Q: The target is a saccharomyceta protein annotated as similar to Altered inheritance of mitochondria protein 1 (P39724), possibly just one domain of it: MLRLYRSFSTTVRRLNLAPPAELDAQELHVFKKLNAALEPTRLQVQDISGGCGSMYAIEIASSKFKGIPMVKQHRLVNEVIAEEIKTWHGVRLTTKAD

The starting minibinder is: QQEINFYFRFNKKDEDFDYLFFLERALKKYSPKMYRIFDKLADGYDGDNDDLMKDFVKKLTSKEIYKLFDKDEQKFIKKLLKLAKQ

Predicted starting complex, target first:
């Protein structure tokens, strides 16, 4: 039962990021969705509306953004979280190709 | 129509927010013709969001294209033109 703990732990893919512990439920939901879809190397999701859930700041770095212009990078993020954005009043989005 | 004005006003009020993101969604819902024009222009666009907005409005206000829109759509295009001049 315990003979492969170290090997199992070290062979888990490192493409997905562990979410920070301090995320609220909606921040965590958005984080998990972007994490799974875009496999980022860096991802921050923050409700900037004081907890109201209507305005978000998102920073995301991903190799999936390589070779495409900023507008298309933003459109890829839009496609992933299109359902969640229906209730938002604003988003501050930063994308980086890496 | 009220949804389009709401999102556009709110997002443009804060220059840090990505207003084209919400404009695209509104176009997809309320004017398939404008959406297709936006979609083709945005595909591979090599500028910032303000550059894209200016080019989009310029295309919508050309003689050949403007006449294809109904009066409500033309009214909306005039609002976009006013915003793009900022």
């Amino acid at each position: 039962m315990l003979r492969l703990y170290r090997s199992f732990s070290t062979t888990v893919r490192r493409l997905n990021l562990a979410p920070p512990a301090e995320l609220d439920a909606q921040e965590l939901h958005v984080f998990k969705k972007l994490n799974a879809a875009l496999e980022p190397t860096r991802l921050q999701v923050q409700d900037i509306s004081g907890g109201c859930g209507s305005m978000y700041a998102i920073e995301i770095a991903s190799s999936k953004f390589k070779g495409i212009p900023m507008v298309k990078q933003h459109r890829l993020v839009n496609e992933v979280i299109a359902e969640e954005i229906k209730t938002w009043h604003g988003v501050r989005l930063t994308t980086k190709a890496d | 129509q009220q949804e389009i004005n709401f999102y556009f006003r709110f997002n443009k009020k804060d220059e840090d927010f990505d207003y084209l993101f919400f404009l695209e969604r509104a176009l997809k819902k309320y004017s398939p013709k404008m959406y297709r024009i936006f979609d083709k222009l945005a595909d591979g666009y090599d500028g910032d969001n303000d550059d894209l907005m200016k080019d989009f409005v310029k295309k919508l206000t050309s003689k050949e294209i403007y006449k294809l829109f109904d009066k409500d759509e033309q009214k909306f295009i005039k609002k976009l033109l006013k915003l793009a001049k900022q």

A: All structures and mutation effects here are inferred by computation, not measured.

Q: Is the binder's Y7L+Y35L+Y45Q variant predicted to bind the target worse?

A: Yes, worse. The tyrosines, in helix 1, helix 3 and a loop, only graze the target: Y7 at W88, Y35 at R75, and Y45 at P69 and V71. The variant cannot be placed reliably, and such light contacts do little to explain why. The starting design remains the reference.

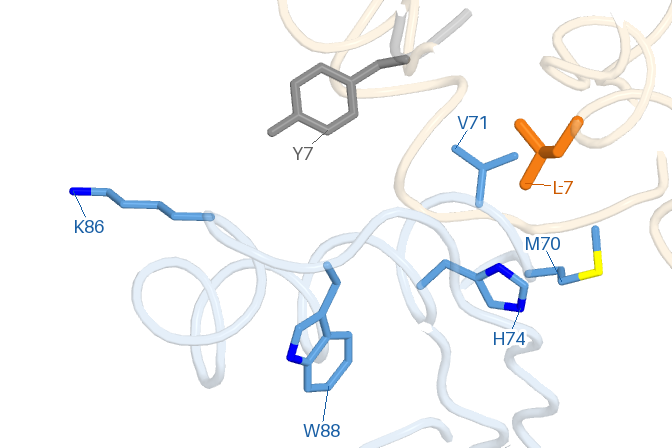
Y7L laid onto the earlier pose, with the old side chain gray, the new one orange, and target residues including W88 blue. Each close-up shows one of several predicted models, with close polar atoms joined by dashes; the discussion ignores those that don't recur across predictions.

Q: Would the binder be expected to bind better or worse after F21M+D39N?

A: Worse, with no dependable pose. F21 in helix 2 rests against the target's N78, I85 and V91, while D39 in helix 3 forms a salt bridge with target R75. Methionine is more flexible than the ring and asparagine lacks the charge, so either could be responsible.

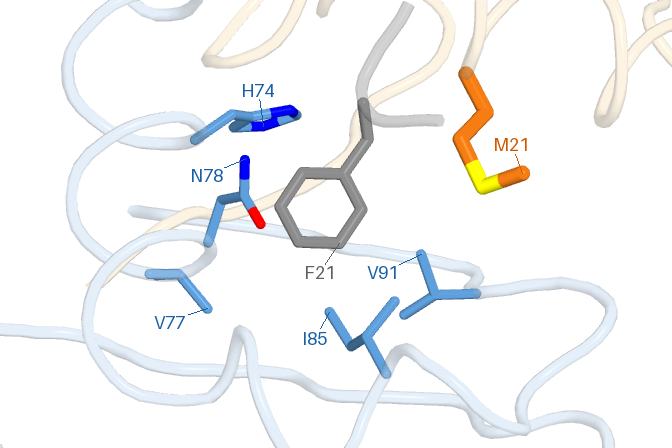
F21M laid onto the earlier pose, near target N78, I85 and V91.

Q: How would D18E+D39E change the binder's predicted engagement with the target?

A: It weakens engagement, leaving the position uncertain. Loop residue D18 hydrogen-bonds to target H74 and pairs its backbone with that of target V91, and D39 bridges to target R75. Both mutations keep the charge but add a carbon, which suggests that reach matters at one or both sites.

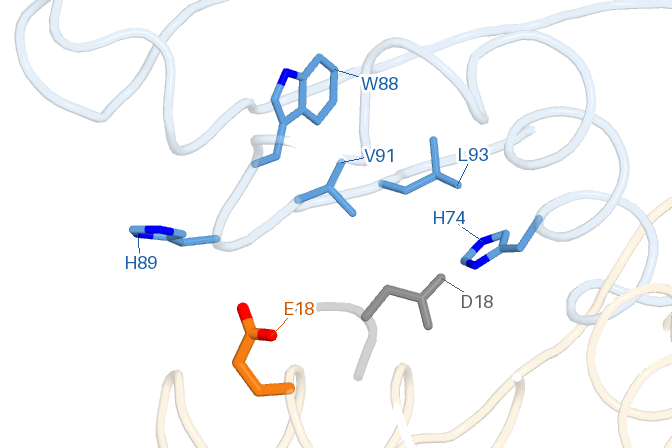
D18E laid onto the earlier pose, near target H74, V91 and L93.

Q: Pick the word for the modelled binding of F22Y+N49L+I65V: stronger or weaker?

A: Stronger, by a wide margin. F22 in helix 2 lies against the target's I85, G90 and V91. Tyrosine stays against I85 and G90 and adds hydrogen bonds to the backbone of target I85 and W88. L49 in helix 4 only brushes the target, as asparagine did, and position 65 in helix 5 makes no lasting contact.

The binder's D18, L20 and F21 also gain packing, while A42 loses its hold on target R75 and D43 its salt bridge to target K72. The new hydroxyl is a plausible cause, though it is not isolated. This variant becomes the reference.

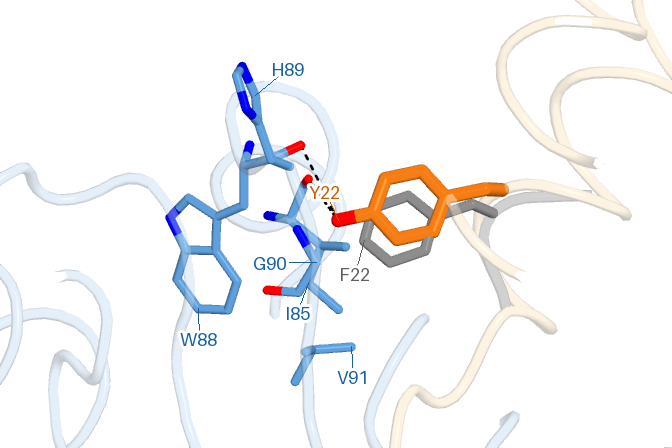
F22Y beside target I85, W88 and G90.

Q: Is N11E+D16L+E24K expected to bind worse?

A: Yes, far worse, and no reliable complex emerges. Loop residues N11 and D16 have little contact with the target, but E24 in helix 2 forms a salt bridge with target R75. Lysine would set a positive charge against that arginine, the likeliest problem.

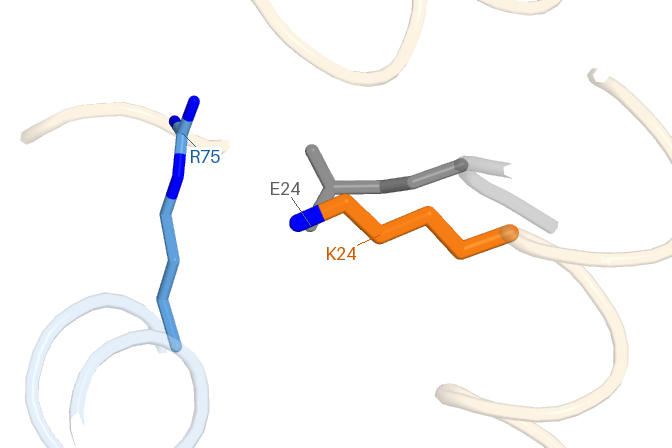
E24K with target R75.

Q: Would predicted binding be better or worse after D18Y+L20Q+E24W?

A: Much worse, with the pose unresolved. Bulky rings replace the acids that reach target H74 and R75. In helix 2, L20 also trades its nonpolar contact with target H74 for a polar side chain. Any of these could disrupt the fit.

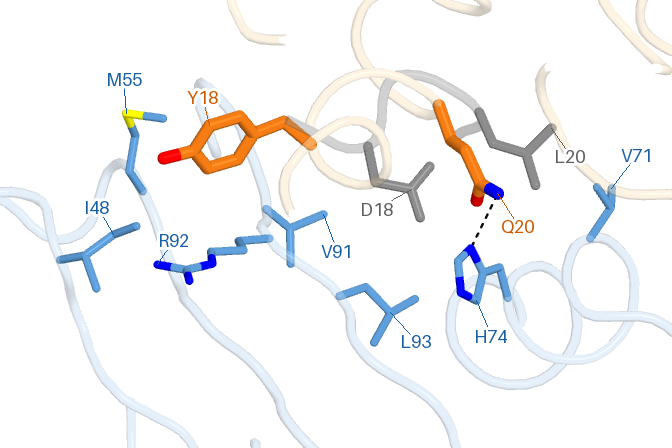
D18Y and L20Q near target H74, V91 and L93.

Q: How would F17I+F21Y+L52R change the computed engagement?

A: It weakens it sharply, and the placement becomes doubtful. Loop residue F17 covers target G90 and V91, F21 meets target N78, A82, I85 and K86, and L52 in helix 4 touches target V71. Losing the ring at 17, or bringing polar groups to the other two sites, probably suits these largely nonpolar contacts poorly.

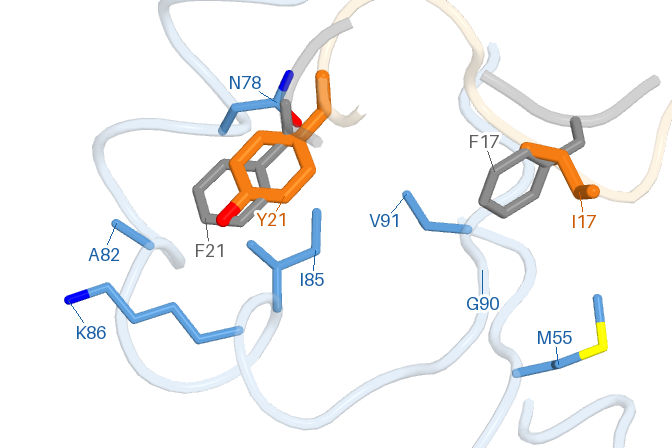
F21Y and F17I near target N78, I85, G90 and V91.

Q: Is the predicted binding of F17H+D18N+Y22F stronger or weaker?

A: Weaker. H17 only skims target M55 and V91. N18 keeps the backbone pairing with target V91 but loses the hydrogen bond to target H74. F22 still lies against target I85 and G90, without tyrosine's bonds to the backbone. Each position gives something up, so the cost may be shared.

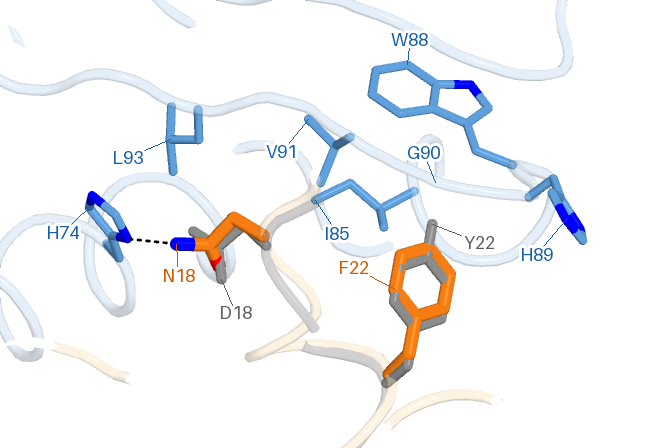
Y22F and D18N with target H74, I85, W88 and V91.

Q: Is D16Y+A42W+G47Y predicted to bind worse?

A: Yes, far worse, with no trustworthy pose. A42 in helix 3 lightly touches target V71 and R75, while loop residues D16 and G47 skirt target R92 and target M70 and V71, respectively. Large rings may not fit these margins, and replacing glycine may strain its loop.

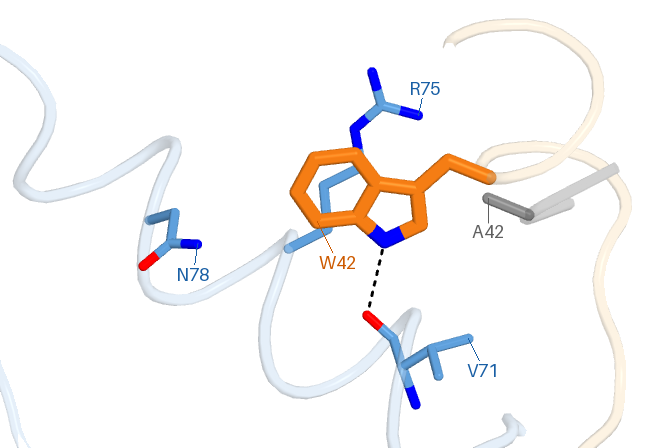
A42W near target V71, R75 and N78.

Q: Should we expect better or worse binding after D14A+L49T+L52F?

A: Much worse, and the binding mode is unclear. Loop residue D14 has no stable target contact, L49 grazes target M70 and V71, and L52 rests on that valine. Threonine might destabilize helix 4, but the contacts single out no culprit.

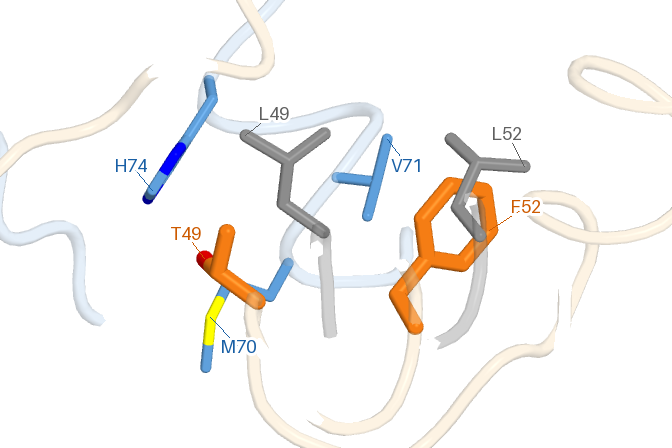
L52F and L49T near target M70, V71 and H74.

Q: How would F21P+R25L+M53F change the modelled engagement?

A: It strengthens engagement. P21 keeps contact with target N78 and I85 while giving up A82 and K86. Further along helix 2, leucine replaces R25's hydrogen bond to the backbone of target K86 with packing against that residue. Position 53 in helix 4 stays off the target. Binder A42 regains target R75, and L20 eases off target H74.

Proline is often tolerated near the start of a helix and may steady it here, though the contacts alone do not explain the gain. This is the new reference.

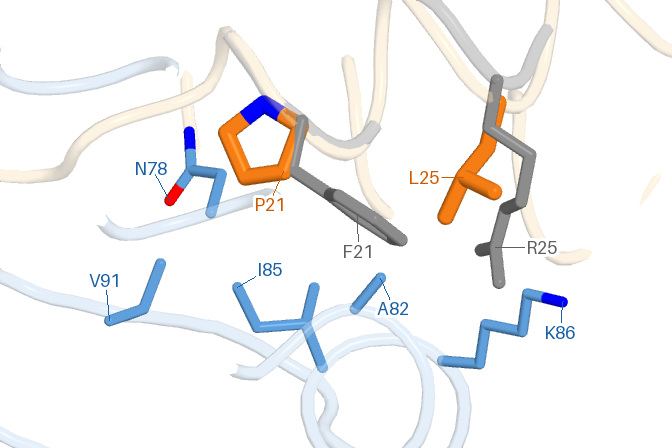
F21P and R25L beside target N78, I85 and K86.

Q: Pick the word for the expected binding of D14Y+F17Y: stronger or weaker?

A: Neither; about equal. Position 14 stays clear of the target. F17 now contacts the target's I48, M55, V91 and R92, and tyrosine retains M55 and R92. A similar ring seems acceptable here, but the reference is unchanged.

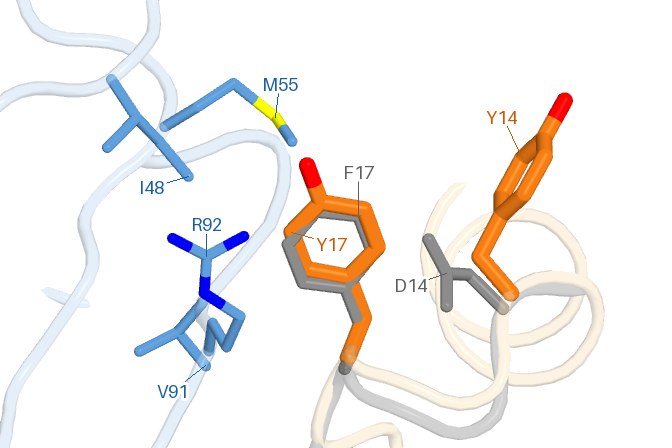
F17Y and D14Y, with target I48, M55, V91 and R92.

Q: Is D46F+L49W predicted to bind worse?

A: Yes, far worse. Loop residue 46 goes from grazing target P69 to resting against it, while W49 merely skims target V71 and loses M70. Those small shifts hardly account for the drop; the extra bulk may disturb the binder where the loop enters helix 4.

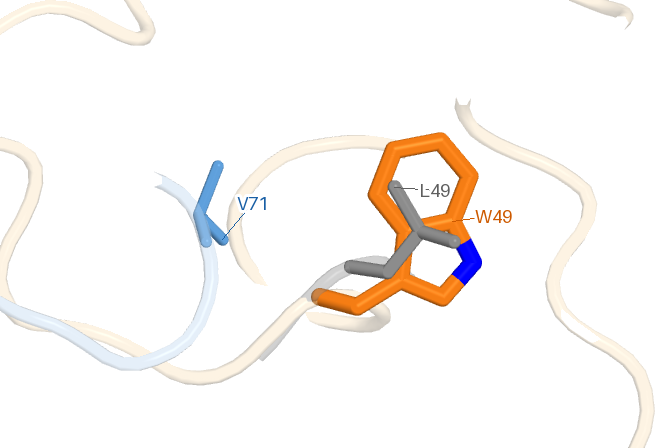
L49W with target V71.

Q: Would modelled binding be better or worse after F10L+N11T+D39W?

A: Much worse. Loop positions 10 and 11 have no lasting target contact before or after. W39 lies against target R75 but cannot keep the salt bridge. Binder A42 also loses that arginine, and Y22 its bond to the backbone of target G90. Every replacement of D39 comes in a poorer variant, suggesting a preference for the short acid.

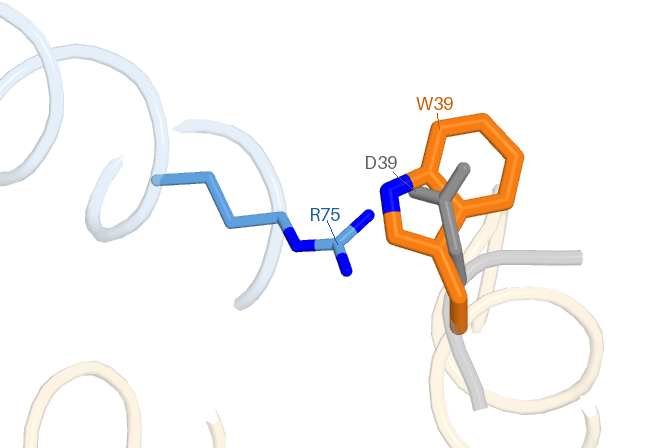
D39W with target R75.

Q: How would Y7Q+D16E+L49Y change the predicted engagement?

A: It weakens engagement. Position 7 stays off the target, while the longer E16 gains a salt bridge with target R92. Y49 settles against target M70, V71 and H74, hydrogen-bonding to the histidine. These added contacts leave the decline unexplained; losing Y7 might affect the binder's own fold.

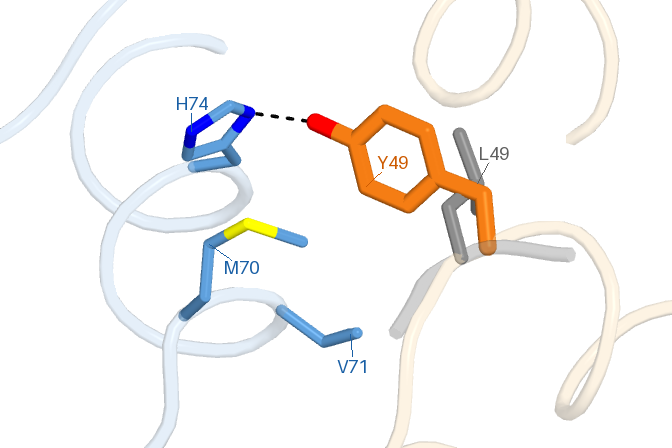
L49Y beside target M70, V71 and H74.

Q: Is the computed binding of Y22W+L25W+L52N stronger or weaker?

A: Far weaker. W22 spreads across target I85 and W88 through V91, but loses tyrosine's hydrogen bonds to the backbone. W25 lets go of target K86, and N52 puts a polar group against target V71. Binder L20 gains contacts as A42 loses target R75. Broader packing apparently fails to make up for the losses.

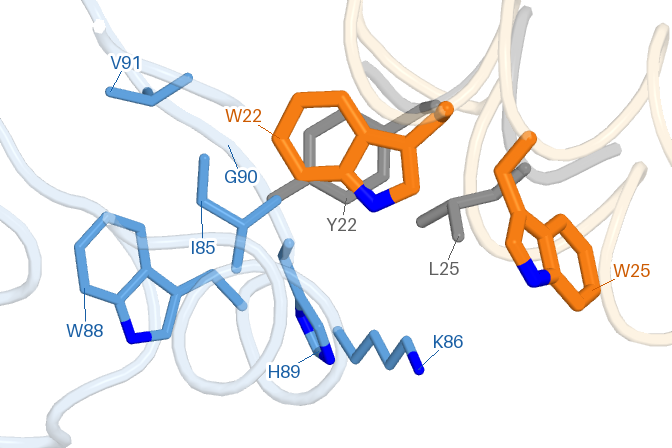
Y22W and L25W near target I85, K86, W88 and G90.

Q: Is L20Q+Y22F+Y45H expected to bind worse?

A: Yes, far worse. Q20 gains packing and a hydrogen bond to the backbone of target V71, H45 only brushes target P69, and binder D39 and D43 gain salt bridges with target K72. However, F22 keeps only target I85, F17 slips off target V91, and A42 off target R75. A drop again accompanies the loss of Y22's hydroxyl, though other mutations could contribute.

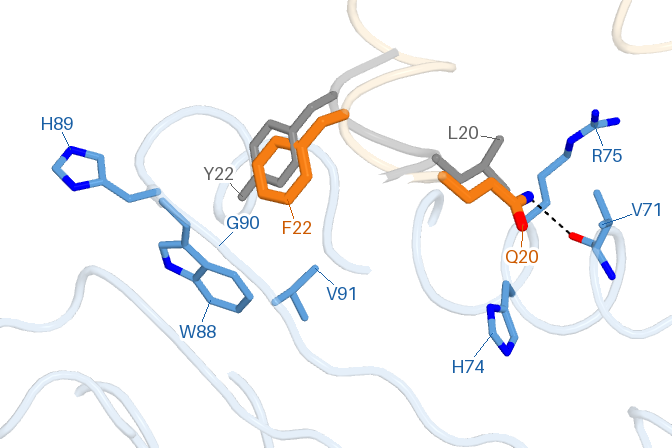
Y22F and L20Q with target V71, H74, W88 and G90.

Q: Would predicted binding be better or worse after F6T+L52F?

A: Better. Position 6 in helix 1 makes no stable target contact either way. F52 rests on target V71 as leucine did, and its larger ring may cover the valine more fully, although F6T could matter too. The gain comes despite binder E24 nearing the like-charged target E79. L52F also appears in the poor D14A+L49T+L52F variant, so context evidently counts. The new pair joins the reference.

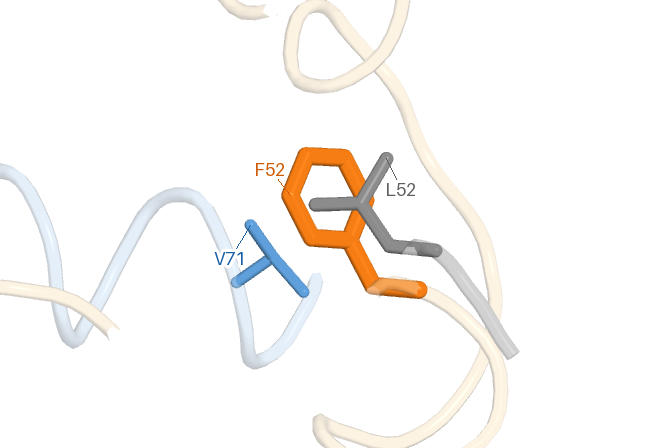
L52F with target V71.

Q: How would F17L+E24D+F52L change the modelled engagement?

A: It weakens it greatly. L17 keeps target G90 and V91 but loses I48 and M55, and L52 only grazes target V71. D24 preserves the salt bridge with target R75 and avoids E79, while binder A42 loses contact with the arginine. Reduced nonpolar coverage probably outweighs any relief from repulsion.

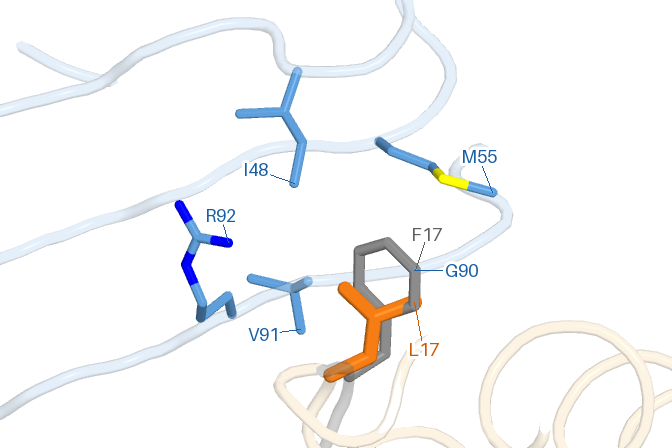
F17L near target I48, M55, G90 and V91.

Q: Which design comes out best overall?

A: The one carrying F6T+F21P+F22Y+R25L+N49L+L52F+M53F+I65V. It has a confidently modelled interface and is predicted to bind far better than the start.

Its sequence is: QQEINTYFRFNKKDEDFDYLPYLELALKKYSPKMYRIFDKLADGYDGDLDDFFKDFVKKLTSKEVYKLFDKDEQKFIKKLLKLAKQ

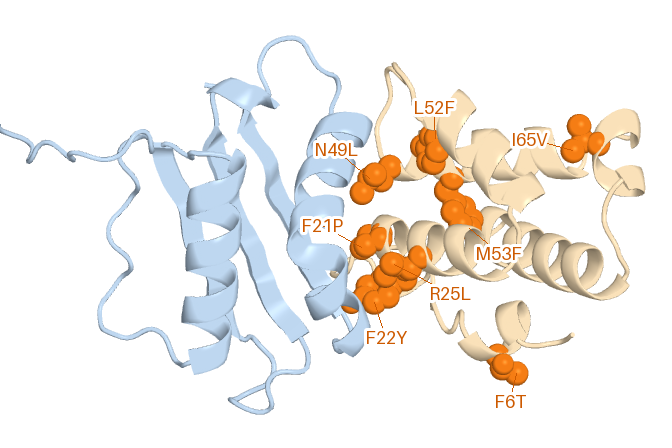
The final complex, with the target pale blue, the binder pale orange, and side chains that differ from the start as orange spheres.

Q: What does this target want from a binder?

A: Along the target's strands, the predictions favor phenylalanine or tyrosine at binder position 17, against target M55, and aspartate at 18, bonding to the backbone of target V91 and L93. They favor tyrosine at 22, which combines packing with hydrogen bonds to the backbone of target I85 and G90. Beside it, binder P21 and L25 meet target N78, I85 and K86.

Target R75 appears to want acids at binder positions 24 and 39, supported by a hydrogen bond from Y35 and packing from F38 and A42. Binder F52 covers target V71, and D48 lies against target M70.

The predictions argue against removing those acids or the hydroxyl at 22, shrinking the ring at 17, making 52 polar, or crowding 42, 46, 47 and 49 with large rings. Since the mutations come in groups, each preference is an inference, and extra contacts alone do not ensure better predicted binding.